# Substitutions in a minibinder against a Eubacteriales leucine-rich repeat domain-containing protein

Target sequence: MQLEYDIRDDKTAVITRIPQPEAVIVLPSFVEGCPVTEIGTDVISLGKKSIAREIVLPETLIKISERAFTDLRYLKKLSLPAGLKEIADFGIFTCPDLTELYIPASVVTFGQCAFGYMYEHARAYKLNYFTLLCEKDSQAEKYAKEQKIVYRNI

Starting binder: GVSEEEREEALRELEELAEEGGADGEEQYEEVEAKLEILARGSNEEEARKGNFMYVAFRSEALRVFDETDDDEEQERLLREALRRILRSA

In silico complex, binder last:
Amino acid sequence: MQLEYDIRDDKTAVITRIPQPEAVIVLPSFVEGCPVTEIGTDVISLGKKSIAREIVLPETLIKISERAFTDLRYLKKLSLPAGLKEIADFGIFTCPDLTELYIPASVVTFGQCAFGYMYEHARAYKLNYFTLLCEKDSQAEKYAKEQKIVYRNI
Amino acid sequence: GVSEEEREEALRELEELAEEGGADGEEQYEEVEAKLEILARGSNEEEARKGNFMYVAFRSEALRVFDETDDDEEQERLLREALRRILRSA
């Protein structure tokens, strides 16, 4: 699978584009010896509908940037790594088949409609039949309580 | 981010695209997307937040439009209407 990426001055990598997403996307932890720490803005181009059903993010990942995973109509599973710290605005948005998501306690920053929402008719709505899986007292739990997102502790 | 002048020009261009449109659906989508990307970068955090929503909203609308019809003129019309709804809601 082809990946586009940038290497930053601090020798970390950002995945900037996945031009032909496969049904199962397993992203590497390193590119050119540099740890992948960020999934960039608009990483999946929507010139055609994505067939992705499962995405496995690398264990090195720190941030999911704005609009990274949007309109992935077939996405059923998204594996977030234990070191993830941030999901930005609309980071996981309009993924109607993603009815369950585990967010590790390491995620402490959530943007606007970071997960559990979809677009319909000029508004963002909470997904029907969505359940967040999270640790008790995590920031994900706090976010779900504030947003009135259905959640279950694990 | 972008300057306030850049943001205002992009918004003005979006209003023109909502009224006059492009030549076909693909051109309308590309022109609108380019201006929404400017709004999504924003001149401050509040404007960037609004721009980010408008961007994902239009992307979702475009996917539905392209799925519903292959007619270039109908695509352009539906995208123009979607843009109007998004701008009014902002």

All structures and binding effects described here come from computational prediction, not laboratory testing.

## The third helix and its surroundings

In the first round, the binder carrying Arg49Tyr + Arg59Ile is predicted to bind less well than the starting design, our initial reference. Tyr49 keeps the backbone hydrogen bond and packing with target Gln112. Ile59, however, loses arginine's salt bridge to target Asp42, hydrogen bond to Thr70 and packing on Leu46, making it the likelier cause.

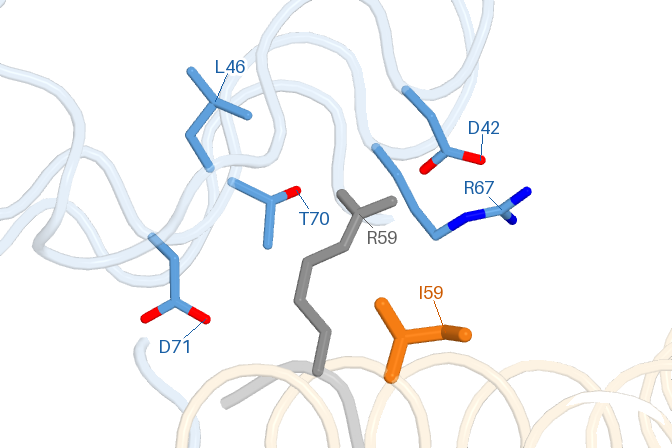
Arg59Ile near target Asp42, Leu46, Arg67, Thr70 and Asp71, with the old side chain gray, the new one orange and target residues blue. Throughout, dashed lines are the polar contacts of just the one model drawn; a bond that most other predictions lack is treated as absent in the text.

With Ala40Val + Phe53Arg, predicted binding is greatly diminished, and no reliable pose emerges. Binder Ala40 only grazes target Arg67, whereas Phe53 lies against target Phe90, Tyr119, Ala122, Arg123 and Ala124. A charged side chain probably suits that largely nonpolar patch poorly.

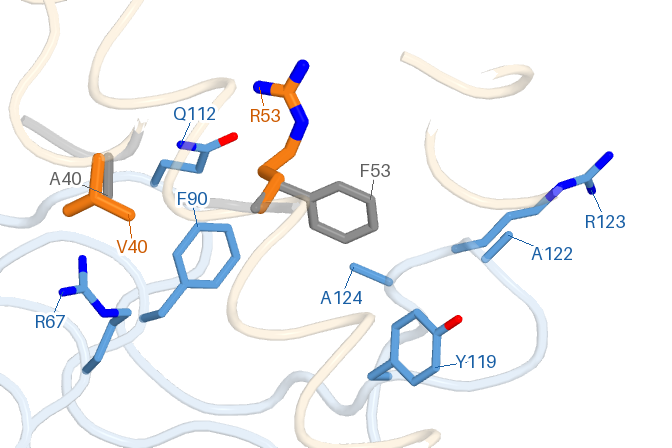
Phe53Arg + Ala40Val, laid onto the earlier pose, near target Arg67, Phe90, Tyr119 and Ala124.

Tyr55Lys + Ser60Lys + Asp67Glu is a large predicted regression, again without a credible complex. In the reference, Tyr55 packs on target Asp42 and Arg67, and binder Asp67 pairs with target Lys49. Ser60 hydrogen-bonds to target Asp71 while touching Tyr119, a spot where a long lysine may not fit.

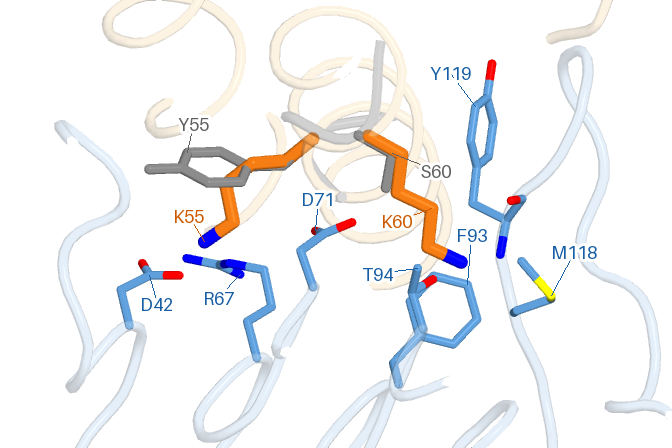
Ser60Lys + Tyr55Lys, laid onto the earlier pose, near target Asp42, Arg67, Asp71 and Tyr119.

The complex bearing Tyr55Lys + Leu63Tyr is likely tighter, and this design becomes the reference. Leu63 packs on target Leu46 and Asp71; the larger Tyr63 keeps Leu46 and trades Asp71 for Lys49 and Arg73, whose long side chains can lie against a ring. Lys55 packs on target Arg67 despite their like charges, so it is evidently not enough to explain the previous round.

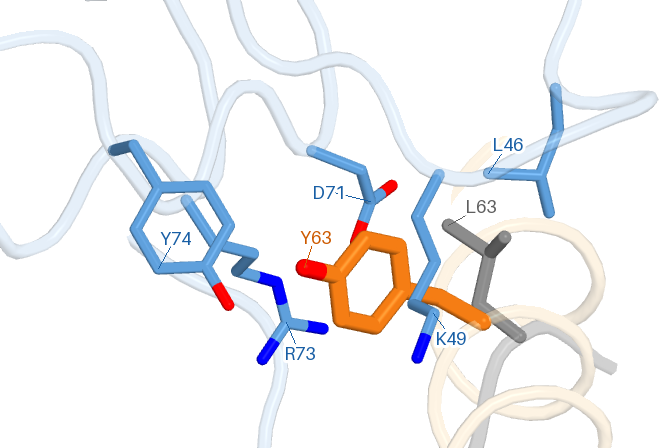
Leu63Tyr near target Leu46, Lys49, Asp71 and Arg73.

## The polar contacts and the aromatic patch

Carrying Arg59Leu + Ser60Gly, the binder is severely impaired in predicted binding and has no dependable pose. Leucine cannot reproduce Arg59's bonds to target Asp42 and Thr70. Glycine lacks the hydroxyl that Ser60 can offer target Asp71, and it also tends to destabilize helices.

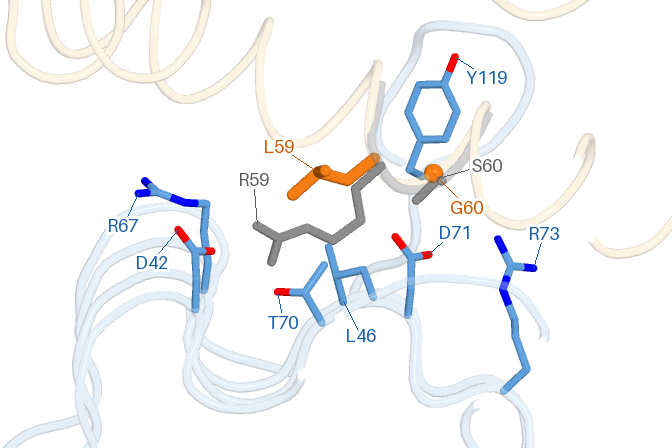
Arg59Leu + Ser60Gly near target Asp42, Leu46, Thr70, Asp71 and Tyr119.

For Tyr29Gln + Phe53Ile + Tyr63Asp, computed binding drops sharply and the binder shifts position. Both tyrosines rest on target Leu46 in the reference, but neither replacement holds a steady contact. Ile53 merely brushes target Phe90 and Gln112, suggesting that being hydrophobic is not enough to replace the phenyl ring.

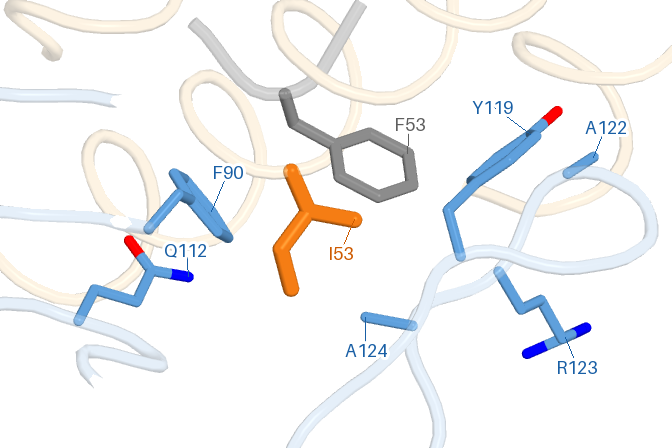
Phe53Ile near target Phe90, Gln112, Tyr119, Ala122, Arg123 and Ala124.

Arg49Lys + Val56Trp + Tyr63Arg is another big predicted step backward, also with a shifted pose. Lys49 on the binder still meets target Gln112. Trp56 adds target Tyr119 to valine's partners, Arg67, Phe90 and Phe93, while Arg63 leaves tyrosine's site to pair with target Asp42. Binder Tyr29 loses target Leu46, and binder Glu37 its salt bridge to target Arg67. The bulky indole may be forcing the helix to reseat.

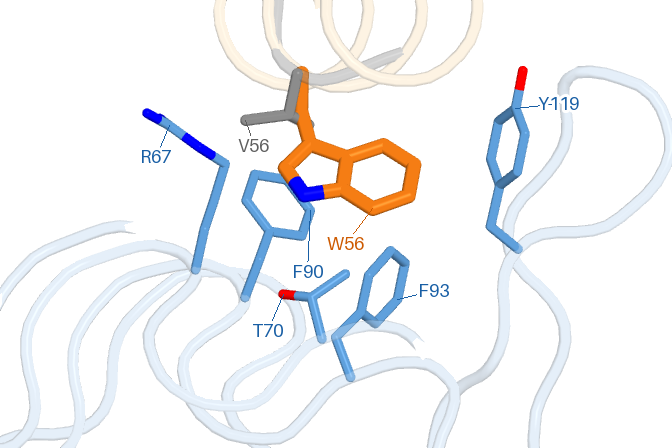
Val56Trp, with the old binder laid onto the new pose, near target Arg67, Phe90, Phe93 and Tyr119.

The complex with Lys55Arg + Glu61Arg + Tyr63Lys is likely far looser, and cannot be placed with confidence. Glu61, which hydrogen-bonds to target Tyr119, has its charge reversed. Arg55 would sit by target Arg67, and Lys63 by target Lys49 and Arg73, so repulsion is a plausible contributor.

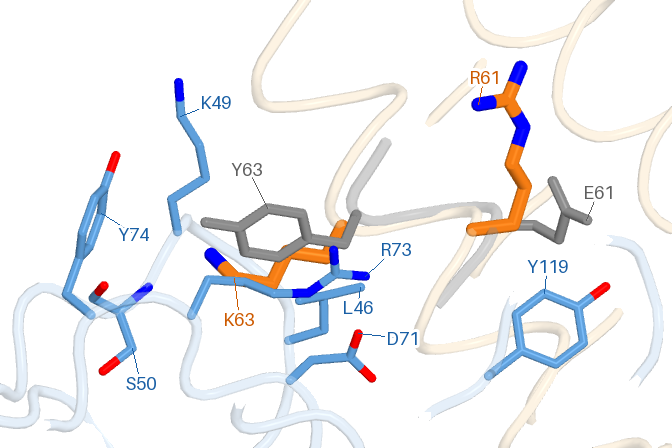
Tyr63Lys + Glu61Arg, laid onto the earlier pose, near target Lys49, Arg73 and Tyr119.

Carrying Phe53Lys + Arg59Gln, the binder is predicted to bind much more weakly, with no settled pose. The ring against target Phe90 and Tyr119 is gone, and neutral glutamine cannot form a salt bridge with target Asp42. Either loss could be responsible.

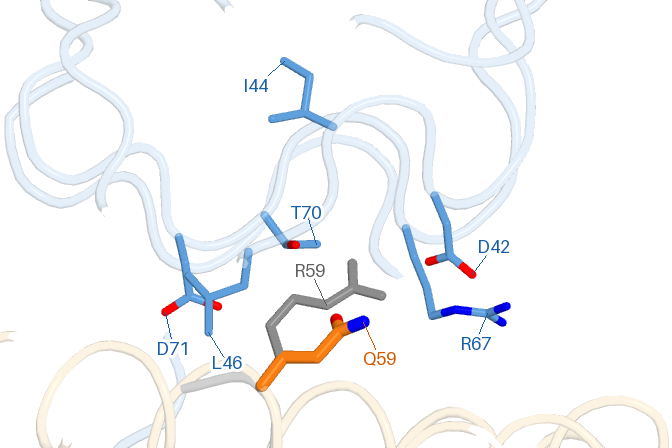
Arg59Gln, laid onto the earlier pose, near target Asp42, Leu46, Thr70 and Asp71.

With Arg59His + Asp67Trp, modelled binding is strongly diminished. His59 packs on target Leu46, Thr70 and Asp71 and hydrogen-bonds to Asp71, but gives up the pairing with Asp42. Trp67 packs on target Lys49 and Tyr74 without aspartate's salt bridge to Lys49. The new packing apparently cannot make up for the lost charge pairs.

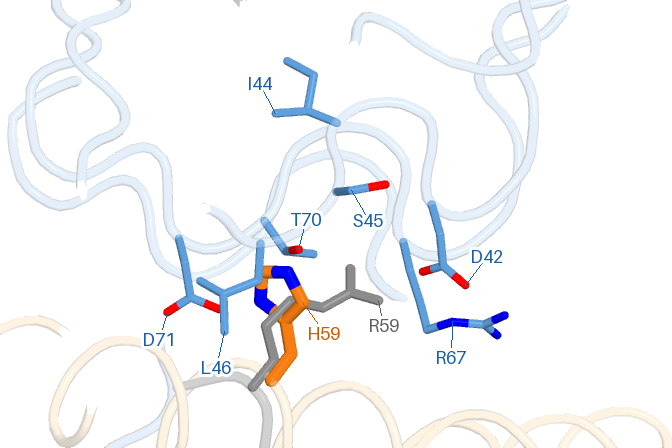
Arg59His near target Asp42, Leu46, Thr70 and Asp71.

Ala57Val + Glu61Met is a major predicted regression that yields no trustworthy pose. Both original residues touch target Tyr119. Branched valine may crowd that ring, while methionine is a poor substitute for a carboxylate as a hydrogen-bond acceptor.

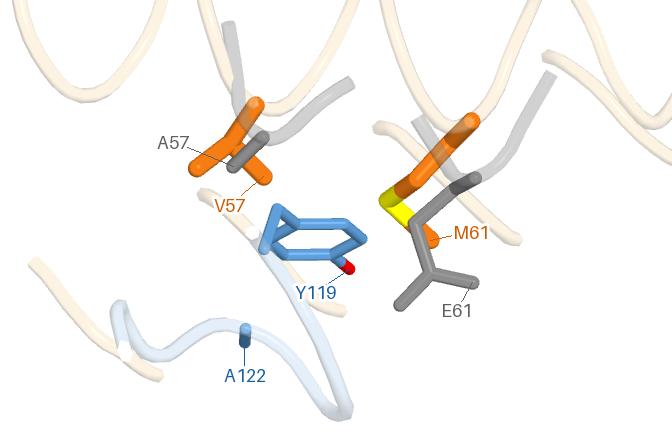
Glu61Met + Ala57Val near target Tyr119 and Ala122.

## The middle and edges of the binding face

The complex bearing Val56Ala + Arg64Val + Asp67Glu is likely about as tight as the reference, which stays in place. Ala56 still reaches target Arg67, Phe90 and Phe93, so valine's extra methyl groups seem dispensable. Arg64 has no steady partner here, and Val64 only skims target Arg73. Binder Glu67 keeps the packing on target Lys49 but not the salt bridge. That tolerance points to Ser60Lys as the main suspect in the third round.

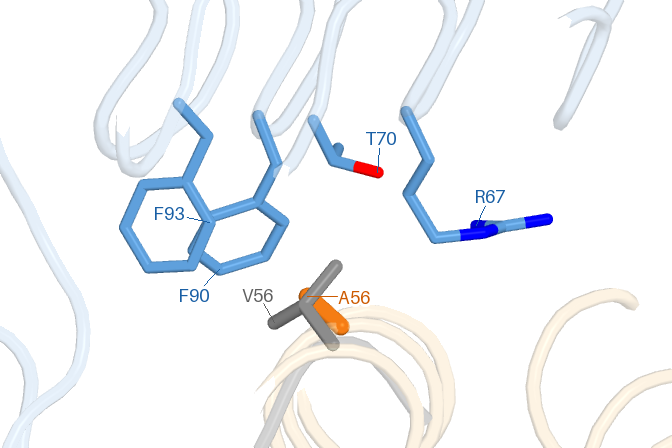
Val56Ala near target Arg67, Thr70, Phe90 and Phe93.

Carrying Asn52Arg + Tyr63Ser, the binder improves in predicted binding and becomes the new reference. Asn52 hydrogen-bonds to target Arg67 and touches Phe90; Arg52 instead forms a salt bridge with target Asp89. Ser63 exchanges the ring's broad packing for contact with target Asp71 and a hydrogen bond to Arg73. The new charge pair is an attractive explanation, though neither substitution is tested alone, and position 63 evidently does not require a ring.

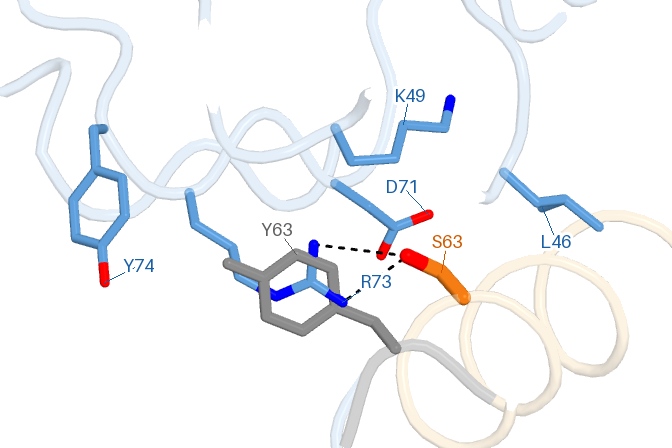
Tyr63Ser near target Leu46, Lys49, Asp71 and Arg73.

With Val56Ala + Glu61Asp + Asp72Pro, predicted binding is enhanced again, and all three are carried forward. Ala56 keeps target Arg67 and Phe90 but lets go of Phe93. The shorter Asp61 preserves the hydrogen bond and packing with target Tyr119, and binder position 72 has no steady contact before or after. Binder Arg49 gains a backbone hydrogen bond with target Gln112, and Lys55 again packs on target Arg67. The helix may sit more snugly, but these contacts do not clearly explain the gain.

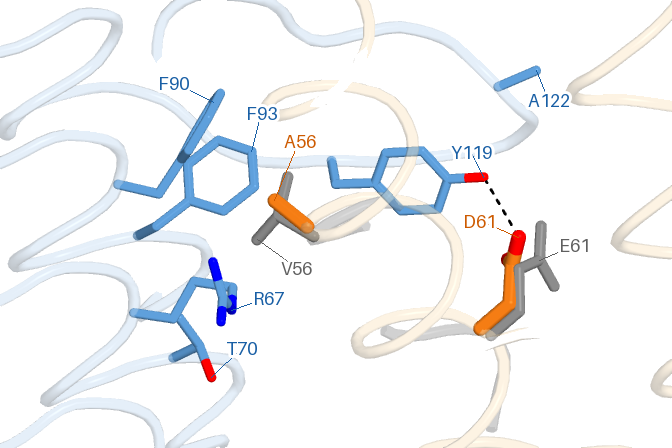
Val56Ala + Glu61Asp near target Arg67, Phe90, Phe93 and Tyr119.

Arg52Asp + Arg59Lys + Arg85Pro falls far behind the reference in predicted binding. Arg52, by now paired with both Glu66 and Asp89 of the target, gives way to a negative charge beside Asp89. Lys59 keeps the salt bridge to target Asp42 but loses arginine's packing on Leu46 and hydrogen bond to the Ile44 backbone. Pro85 loses target His121 and may disturb the binder's fourth helix.

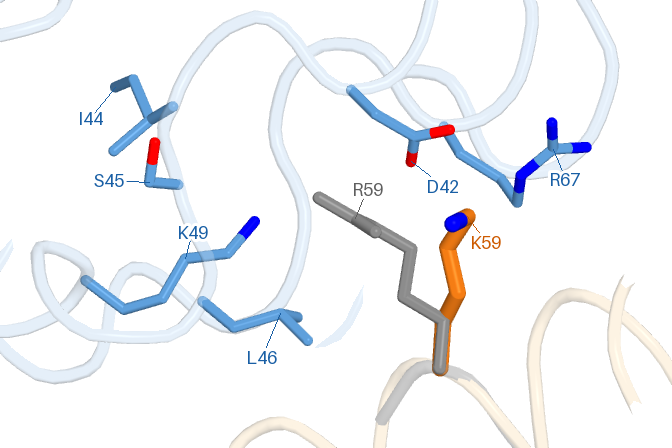
Arg59Lys near target Asp42, Ile44, Leu46 and Arg67.

The complex with Tyr29Phe + Ala56Tyr is likely much looser. Phe29 still packs on target Leu46. Tyr56 adds packing on target Thr70, Phe93 and Tyr119 and hydrogen bonds to Asp71 and Thr94, yet binder Arg59 loses its hold on target Ile44 and Leu46. As with tryptophan, a large ring here seems to gain contacts at the expense of others.

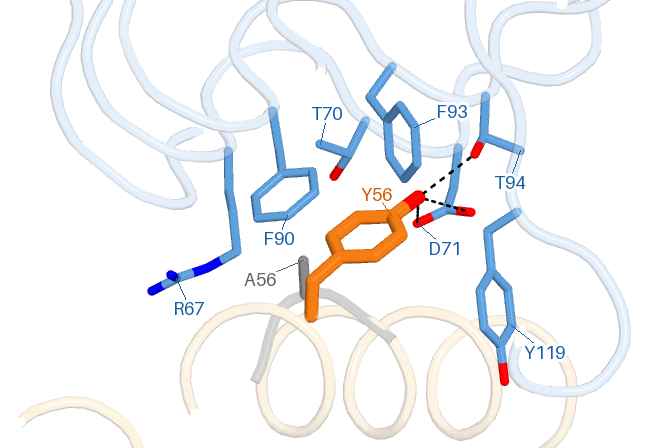
Ala56Tyr near target Arg67, Asp71, Phe90, Phe93, Thr94 and Tyr119.

## The interface as a whole

The best design comes from round fourteen and carries Asn52Arg + Tyr55Lys + Val56Ala + Glu61Asp + Leu63Ser + Asp72Pro. It is predicted to bind far better than the start, with a confidently modelled interface.

Final binder: GVSEEEREEALRELEELAEEGGADGEEQYEEVEAKLEILARGSNEEEARKGRFMKAAFRSDASRVFDETDDPEEQERLLREALRRILRSA

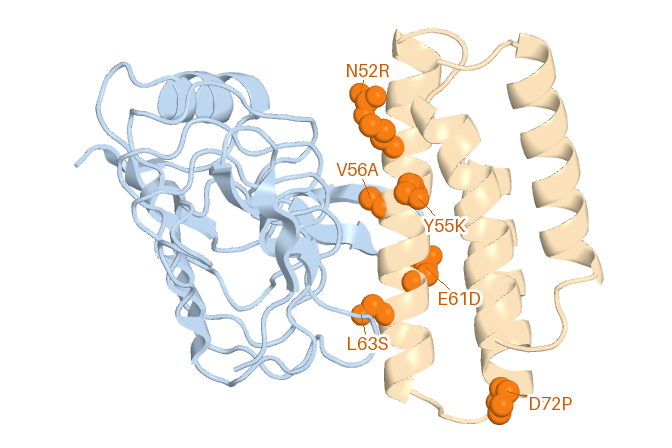
The final complex, with the target pale blue, the binder pale orange and the side chains that differ from the start as orange spheres.

Because substitutions always come in groups, preferences at single positions are inferences. The predictions favor an interface carried by the binder's third helix, with Phe53 on the target's Phe90 and Tyr119 patch and Arg59 reaching target Asp42, Ile44 and Leu46. Every design that replaces either does worse.

They also favor arginine at binder position 52, facing target Glu66 and Asp89, and a carboxylate at 61 to accept a hydrogen bond from target Tyr119. Between them, small side chains fit best: alanine or valine at 56, alanine at 57, and serine at 60 for target Asp71. Binder position 63 accommodates neutral residues as different as serine and tyrosine, while 55 tolerates lysine.

The predictions argue against large aromatics at binder position 56, an acid at 52, a charge at 53 or 63, and giving up the salt bridge from 59, even when the replacement makes new contacts of its own.